Target, a bacterial response regulator transcription factor: MPIKLVVADPHPIFLMGMETLLTAEPFIEVLAYCRTAAETLRSVRDDQPDLLILDLGFRDFNGMDVIRDLRRDKLPVKVIILTAALDDEQTIDAMRLGIQGVVLKSMAAELLPQCIRKVYAGGQWLEKQSLGHALEKMLRREAGARRMATILTDRETEIMCLVAQGLSNREIGERLSVGEGTVKVHVHNIYAKVGVNNRVDLTLYAQKKGLA

Starting design, a 94-residue minibinder: MTEEEQAIETLKRYKRGEISAREAVRQLIKVGEELLAMLDEPPMADKEFQEVKKRFEEDPNLSREELVMMAFKMAAIISALLRAIREQERRRGQ

Modelled complex:
């Protein structure tokens, strides 16, 4: 039984190119080629594909909103992102929304059929060529958060994040319902624990650890 | 028939088995050349287009899989050329 796909991209000639690529694969059946978000959502609901191939790389076609809508509606379709370039933050956001694969458009002729089979079988396709630095950045942020929990108390972490947002000790005290002097003591203790000497360096430290 | 319609029909003929993958790529390159000639200045896609043309012309032994990849790349190139032409026409239409 063939793997059933929907393919979404705003450009007709590109969709025809995809048809040519995918028609060469006898294990694939494409149920629809969609040019808008509305068409894509309608097709996923009505045609119930196994996989959705979706481009994120165009301002006119908001692929992130399609993914959010699919997840809100709890549709079980597996998603492969096909993108011209990896924007680390966009890719991280898509991965948090539960995509199953990422393939660069420049590599699609070589990799997309294999990616489709692997994702259909329950795997993931997170090849470094396709992801650039996004996965490493996401993993570094998660590891940083775990390490931070061993260095700072929850209150200290909260205060550090407010410092990184640019709040003064007085403003932090008002926000947390404590005295300014208490905040000053916490900030001084945070400096010692993270190994910085001033507010600018603490802000940079929090940014480097993915907390601000 | 427009250049985009020609490109789409070329891919349909390939899918129907009426032309080979090599002939499909040749016809898509011809469409790309016609579109490029309509532009006052070469767009960013011109570099990739010239690389595909060079590889196609220099290697008579490309496999079917390689030719299908080139057809895909040409479809993407043609889309970019059409976008550049539309933008050029918008600037001129004042």
């Amino acid at each position: 039984m063939p793997i059933k796909l929907v393919v979404a991209d705003p450009h007709p000639i590109f969709l025809m190119g995809m048809e040519t690529l995918l028609t060469a694969e006898p294990f694939i059946e494409v149920l629809a080629y969609c040019r808008t978000a509305a068409e894509t959502l309608r097709s996923v609901r009505d045609d119930q594909p196994d996989l959705l191939i979706l481009d994120l790389g165009f301002r006119d076609f908001n692929g992130m909103d399609v993914i959010r809508d699919l997840r809100r509606d709890k549709l079980p379709v597996k998603v492969i992102i096909l993108t011209a370039a990896l924007d680390d933050e966009q890719t991280i956001d898509a991965m948090r929304l539960g995509i199953q694969g990422v393939v660069l458009k420049s590599m699609a002729a070589e990799l997309l059929p294999q990616c489709i089979r692997k994702v259909y079988a329950g795997g993931q396709w997170l090849e470094k060529q396709s992801l650039g630095h996004a996965l490493e950045k996401m993993l570094r942020r998660e590891a940083g958060a775990r390490r931070m929990a061993t260095i700072l108390t929850d209150r200290e972490t909260e205060i550090m994040c407010l410092v990184a947002q640019g709040l003064s000790n007085r403003e932090i005290g008002e926000r947390l319902s404590v005295g300014e002097g208490t905040v000053k003591v916490h900030v001084h203790n945070i400096y010692a624990k993270v190994g910085v000497n001033n507010r600018v360096d603490l802000t940079l430290y929090a940014q480097k650890k993915g907390l601000a | 028939m427009t250049e985009e319609e020609q490109a789409i029909e070329t891919l349909k003929r390939y899918k129907r088995g009426e032309i080979s993958a090599r002939e499909a790529v040749r016809q898509l390159i011809k469409v790309g050349e016609e579109l490029l000639a309509m532009l006052d200045e070469p767009p960013m896609a011109d570099k990739e287009f010239q690389e595909v043309k060079k590889r196609f012309e220099e290697d008579p032994n490309l496999s079917r899989e390689e030719l299908v990849m080139m057809a895909f790349k040409m479809a993407a190139i043609i889309s970019a050329l059409l976008r550049a032409i539309r933008e050029q026409e918008r600037r001129r239409g004042q």

The site centers on a largely hydrophobic helical stretch of the target, from Pro12 to Leu21, with His11 in the loop just before it and the segment from Leu104 to Glu110 alongside. The starting binder meets this surface with helices 1 and 4. All structures and outcomes here are computed rather than measured, with binding predicted from how a model rates the interface. Each variant is compared with the parent sequence, meaning the best design so far.

M69S+I78K+R83K scores below the starting design. In the parent sequence, these helix 4 residues all touch the target: Met69 lies against Ala109 and Glu110, Ile78 against Ile13, and Arg83 against Phe58. The variant cannot be placed reliably, so its contacts are unknown. A charged lysine beside the target's hydrophobic Ile13 is a plausible cost, but the swaps are not separated.

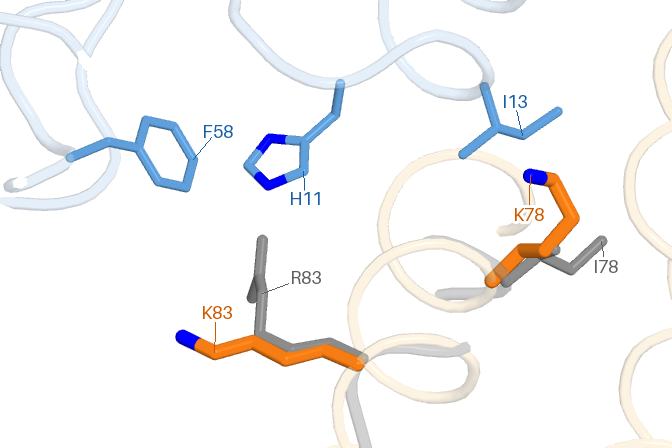
R83K and I78K overlaid on the parent's pose near target His11, Ile13 and Phe58, with old side chains gray, new ones orange and target residues blue. The close-ups each come from a single predicted structure, whose polar contacts are dashed; some don't hold up in repeat predictions, and the text doesn't count them.

R64W+R83V is predicted to diminish binding. Binder Arg64 has no consistent partner on the target, while Arg83 rests against target Phe58. A short, branched valine may not reach that ring and is less suited to a helix. The model settles on no dependable arrangement, however, and the tryptophan could also be responsible.

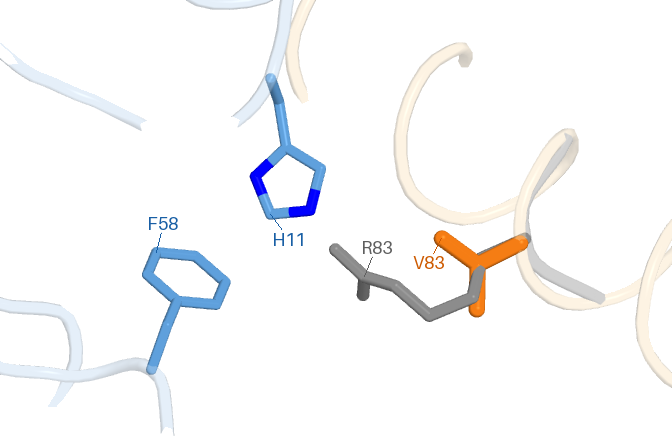
R83V superimposed on the parent's pose, with target His11 and Phe58.

With E4D+I78L, the modelled interaction gets weaker. Binder Glu4, on helix 1, grazes target Pro12 and Ile13, and binder Ile78 leans on that same Ile13. Both swaps are conservative, shortening an acid and moving a hydrophobic branch. Exact shape may matter around this part of the target, though the variant's placement is too uncertain to show how.

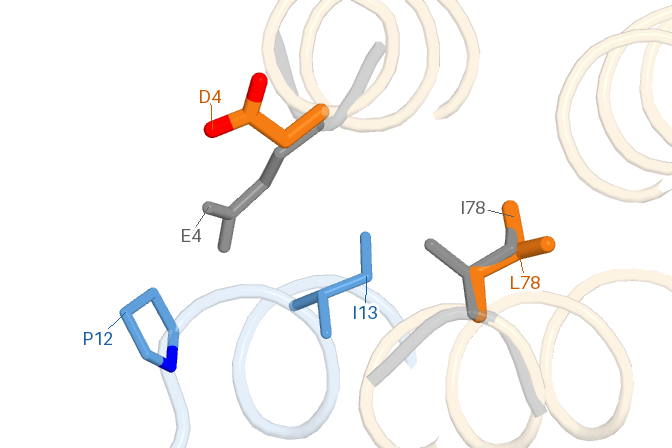
E4D and I78L laid over the parent's pose, beside target Pro12 and Ile13.

E48K is computed to be unfavorable. Binder Glu48 sits on helix 3 without a persistent target contact, and reversing its charge leaves no trustworthy model of the complex. The contacts do not explain this result. The starting design remains the parent sequence.

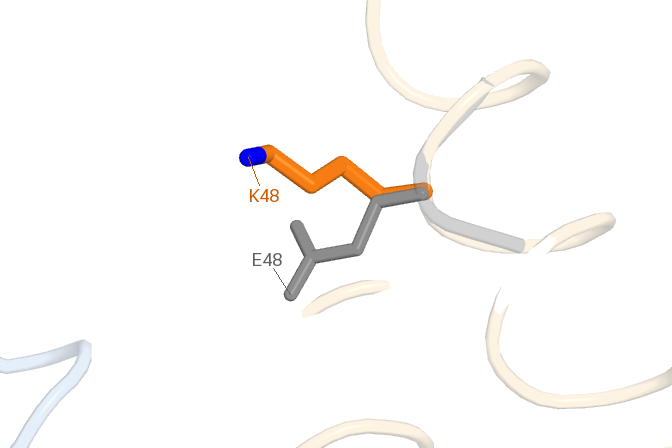
E48K overlaid on the parent's pose, with no target residue near enough to draw.

K12L+R83S is predicted to boost binding greatly, and both swaps carry forward. On helix 1, Leu12 lies against target Met16 as the lysine did, now matching that nonpolar side chain without bringing a charge. On helix 4, Ser83 gives up the arginine's contact with target Phe58 and only brushes His11, Asp55, Ala84 and Lys105.

Elsewhere, binder Glu4, Leu11 and Met44 gain contacts with target His11, Ile13 and Leu104, respectively. Binder Met69 loses its packing against target Ala109 and Glu110, and binder Phe72 leaves target Phe14. A better hydrophobic match and less bulk at position 83 may let the helices settle more comfortably, but neither swap can be credited alone.

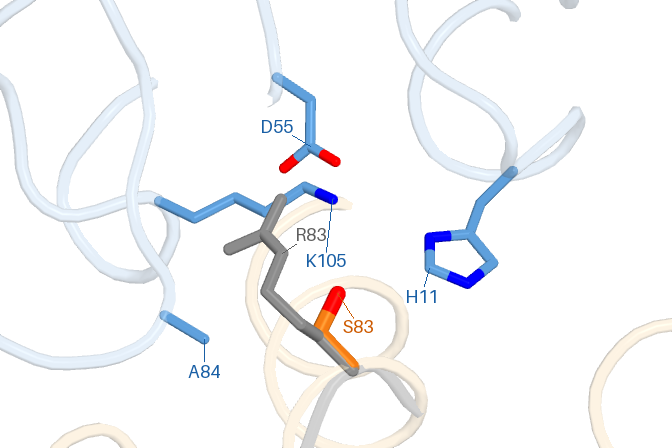
R83S with the old binder overlaid on the new pose, near target His11, Asp55, Ala84 and Lys105.

E4M scores far below the new parent sequence. Binder Glu4 now sits against target His11 and Ile13 and hydrogen bonds to the Ile13 backbone. Methionine still touches the target, at His11 and Pro12, but loses that bond. A carboxylate suits the exposed backbone NH groups at the start of a helix, which probably explains why nonpolar contact is a poor substitute.

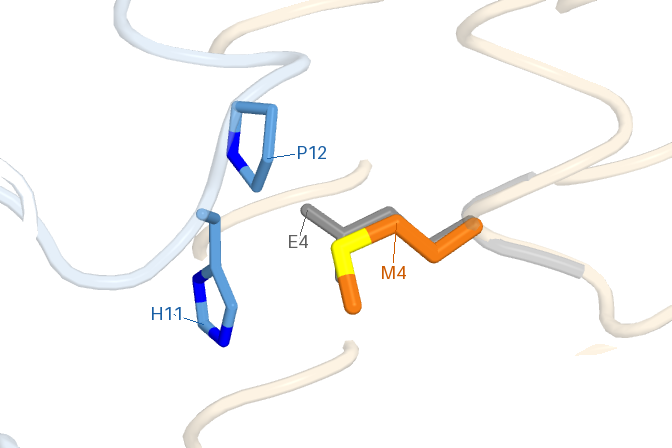
E4M beside target His11 and Pro12, with the old binder superimposed on the new pose.

For E4P+A76M, the modelled interaction gets much weaker. Binder Pro4 keeps none of the glutamate's contacts. On helix 4, Ala76 touches only target Phe14, whereas Met76 also reaches Met18, Leu21, Ala108 and Ala109. A hydrogen bond from binder Glu48 to target Ser106 disappears as well. Given E4M, losing Glu4 could account for the drop, so the effect of Met76 stays unresolved.

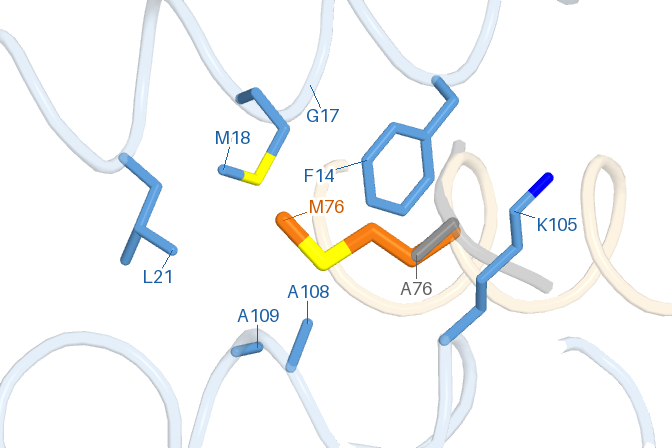
A76M among target Phe14, Gly17, Met18, Leu21, Lys105, Ala108 and Ala109.

A76Y scores above the parent sequence and is kept. The tyrosine retains the contact with target Phe14 and extends to Lys105 and Ser106. Its ring and hydroxyl plausibly suit this border between aromatic and polar surface. Binder Met69 regains target Ala109 and Glu110, and binder Glu4 trades target His11 for Pro12, while binder Ile8 and Leu11 lose target Met16 and Ile13, respectively.

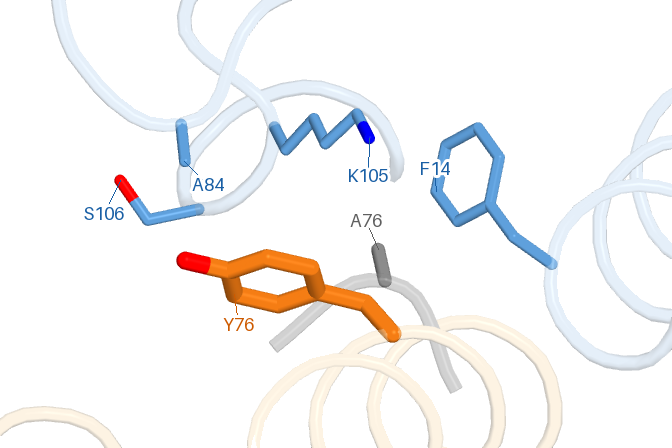
A76Y with target Phe14, Ala84, Lys105 and Ser106.

K73Q leaves predicted binding about the same and is not carried forward. Binder Lys73, on helix 4, lies against target Ala109 and forms a salt bridge with Glu110, while glutamine holds neither contact. The bridge seems to contribute little overall, as is common for charge pairs that water can solvate.

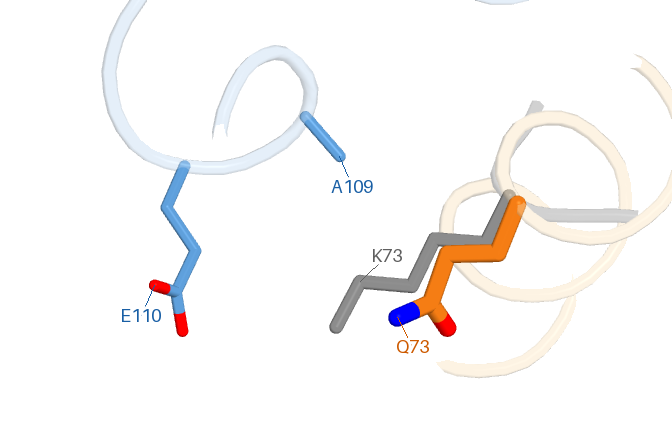
K73Q opposite target Ala109 and Glu110.

E48K+F72I is computed to be strongly unfavorable. Binder Phe72, on helix 4, spreads across target Phe14, Gly17, Met18, Leu21, Ala108 and Ala109, whereas the smaller Ile72 reaches only Thr20 and Leu21. Binder Glu48 skims target Ser106, and Lys48 presses against Ser106 and Met107 while forming a salt bridge with Glu110.

The binder also shifts, recovering the helix 1 contacts lost with A76Y but pulling its Met69 off target Ala109 and Glu110. Reduced hydrophobic coverage or the repositioning could be responsible, and the new salt bridge evidently does not compensate.

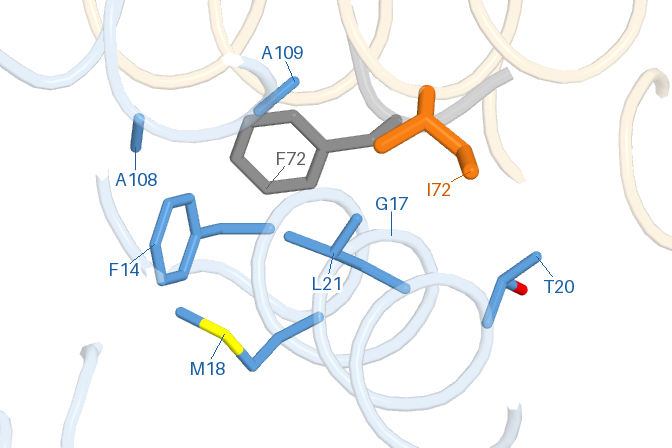
F72I with target Phe14, Gly17, Met18, Thr20, Leu21, Ala108 and Ala109.

E48K+R86E scores about level with the parent sequence, which stays in place. Here binder Lys48 merely skims target Ser106, as the glutamate does. On helix 4, Arg86 grazes target His11, and Glu86 instead pairs with target Arg59 in a salt bridge. Unless these swaps offset each other, Lys48 is tolerated in this background, which points toward F72I, alone or in combination, as the previous variant's problem.

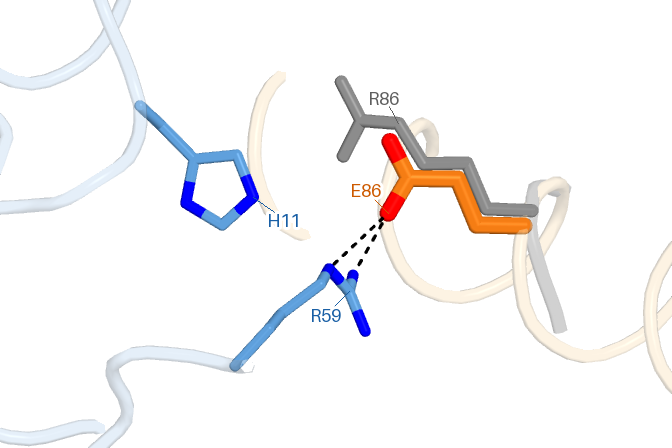
R86E near target His11 and Arg59.

With F72I+Y76A+R86E, the modelled interaction gets stronger, and this variant becomes the parent sequence. Binder Ile72 again exchanges the phenylalanine's broad footprint for target Thr20 and Leu21. Binder Ala76 keeps target Phe14 but releases Lys105 and Ser106. Binder Glu86 hydrogen bonds to target His11, which the arginine only grazed, while binder Ser83 loses its own bond to that histidine.

Binder Ile8 and Leu11 regain target Met16 and Ile13, and binder Met44 adds target Ala85. Binder Glu4 and Met69 lose target Pro12 and Glu110, respectively. Each swap looks unpromising from earlier comparisons, so their effects probably depend on one another. Smaller side chains at both 72 and 76, a helical turn apart, may let helix 4 seat in a way that shrinking only one does not.

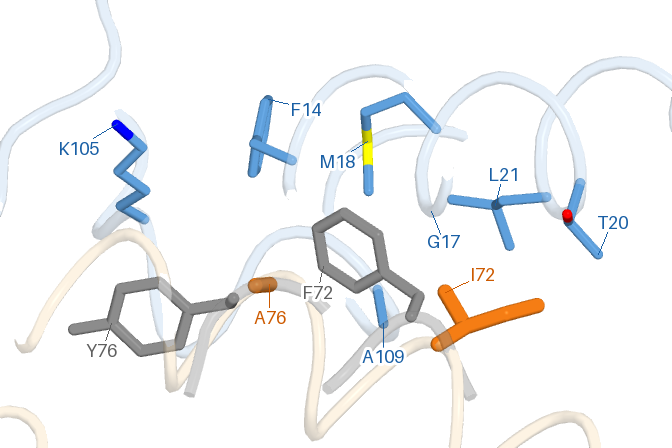
F72I and Y76A facing target Phe14, Gly17, Met18, Thr20, Leu21, Lys105 and Ala109.

K73E is computed to be roughly neutral, and the lysine stays. Binder Glu73 still touches target Ala109 but loses the packing and salt bridge with Glu110. Even a like charge carries no clear penalty, which agrees with K73Q in suggesting that this pairing is dispensable.

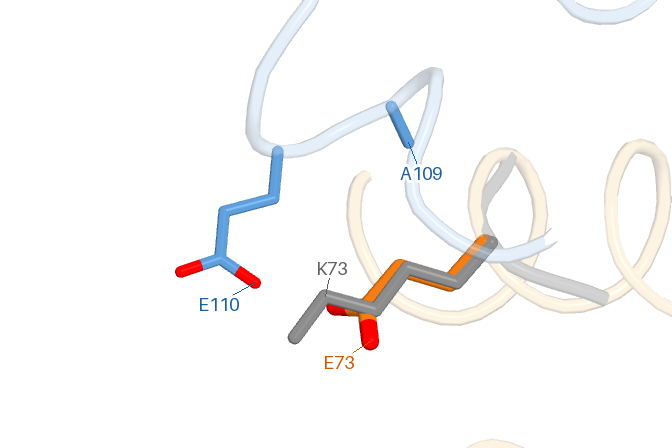
K73E beside target Ala109 and Glu110.

K15Y+A45L is predicted to diminish binding. On helix 1, Lys15 lightly contacts target Met16, Glu19 and Thr20, and Tyr15 forms a hydrogen bond to Thr20. On helix 3, Ala45 brushes target Ser106, while Leu45 brushes Ala84 instead. Neighboring binder Met44 loses target Ala85, so the larger leucine may disturb helix 3, although the tyrosine cannot be ruled out.

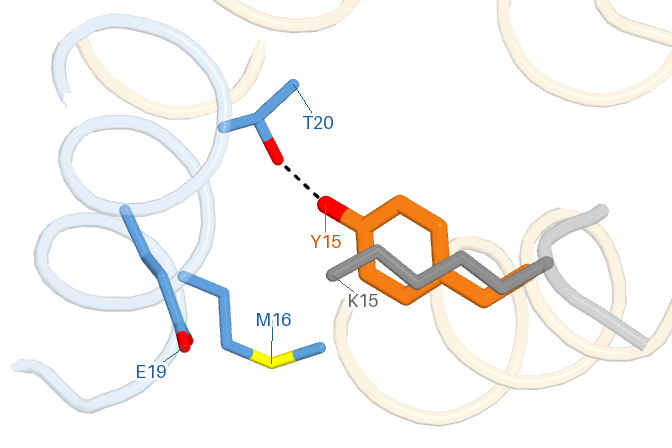
K15Y with target Met16, Glu19 and Thr20.

A75V+A76W+S83H scores far below the parent sequence. All these swaps add bulk to helix 4. Binder Val75 keeps the alanine's contact with target Ile13. Binder Trp76 hydrogen bonds to the backbone of target Phe14 and spreads beyond that residue to Gly17, Met18, Leu21, Ala108 and Ala109. Binder His83 stays peripheral, near target His11 and Gly57.

Binder Glu86 gains target Arg59, but binder Ile8 and Glu48 lose target Pro12 and Met107, respectively. The tryptophan may wedge the surfaces apart, though it is not tested alone. Size cannot be the whole explanation, since Tyr76 is favorable in an earlier background, where it reaches toward target Lys105 and Ser106.

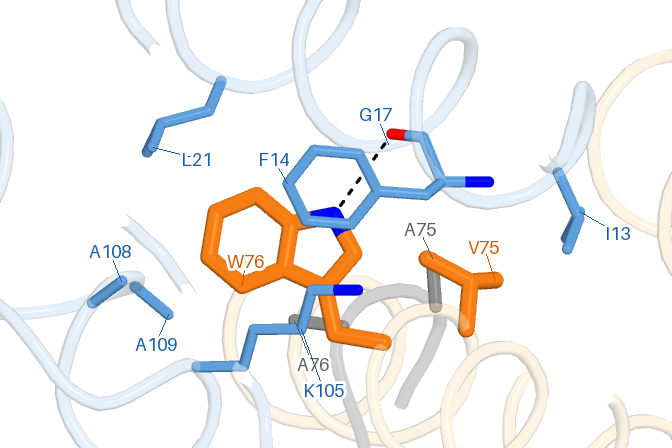
A76W and A75V among target Ile13, Phe14, Gly17, Leu21, Lys105, Ala108 and Ala109.

A75M leaves the modelled interaction essentially unchanged and is not kept. Binder Ala75 touches target Ile13, and methionine extends that contact to Met16 and Gly17. Meanwhile binder Ile8 loses target Pro12, and binder Leu12 loses target Met16. What helix 4 gains may simply come at the expense of helix 1.

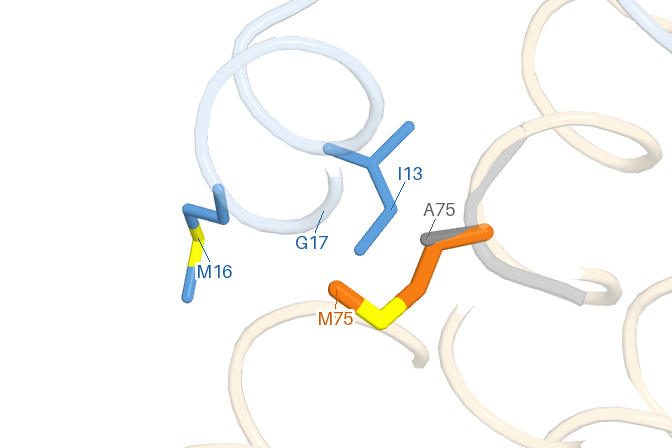
A75M against target Ile13, Met16 and Gly17.

M69R+S79R is predicted to diminish binding sharply. Binder Met69 only skims target Leu21 and Ala109, and Arg69 rests on Ala109. On helix 4, Ser79 nestles among target His11, Phe14 and Lys105, hydrogen bonding to both the histidine and the lysine. Arg79 loses those bonds and lies against target His11 and Ile13.

Binder Glu4 also loses its bond to the target backbone, and binder Leu11 and Met44 part from target Ile13 and Ala85. A long cation in a tight spot beside target Lys105 is the likelier cause, though the swaps are not separated.

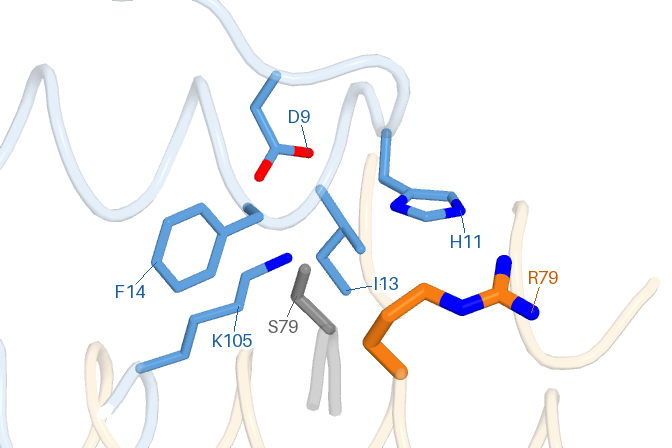
S79R with target Asp9, His11, Ile13, Phe14 and Lys105.

The best design overall comes from the F72I+Y76A+R86E variant. It differs from the start by K12L+F72I+R83S+R86E, scores far above it, and has a confidently predicted interface.

Final sequence: MTEEEQAIETLLRYKRGEISAREAVRQLIKVGEELLAMLDEPPMADKEFQEVKKRFEEDPNLSREELVMMAIKMAAIISALLSAIEEQERRRGQ

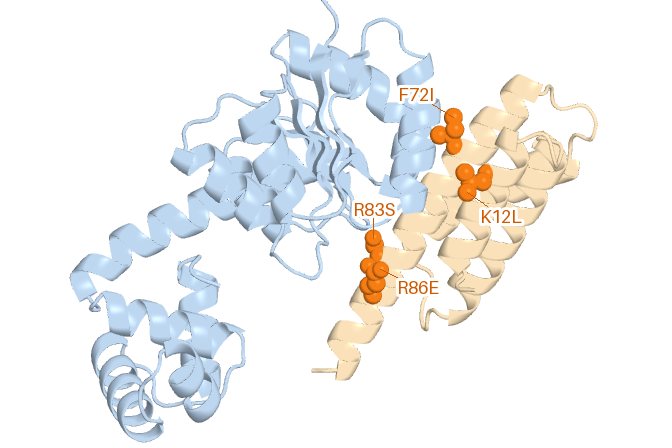
The whole final complex, with the target pale blue, the binder pale orange and side chains that differ from the start as orange spheres.

Against this target, the predictions favor a hydrophobic face with well-placed hydrogen bonds at its edge. Binder Ala7, Ile8, Leu11, Leu12, Ala75 and Ile78 cover the patch around target Ile13 and Met16, while binder Met44 reaches target Ala85 and Leu104. The clearest single preference is for glutamate at binder position 4, bonding to the backbone of target Ile13. Combined swaps also support a small polar residue at 79 between target His11 and Lys105, a small one at 83, and a hydrogen bond partner for target His11 at 86.

Binder positions 72 and 76 are best chosen together. Phe72 with Tyr76 ranks well, and Ile72 with Ala76 ranks higher in the company of Glu86. Charge at 73 matters little, and methionine at 75 adds nothing clear. The predictions argue against replacing Glu4 and, less directly, against changing Ile78, pairing Ile72 with Tyr76, or crowding helix 4 with Trp76 or Arg79. An added contact is expected to help binding only when the interface as a whole still fits.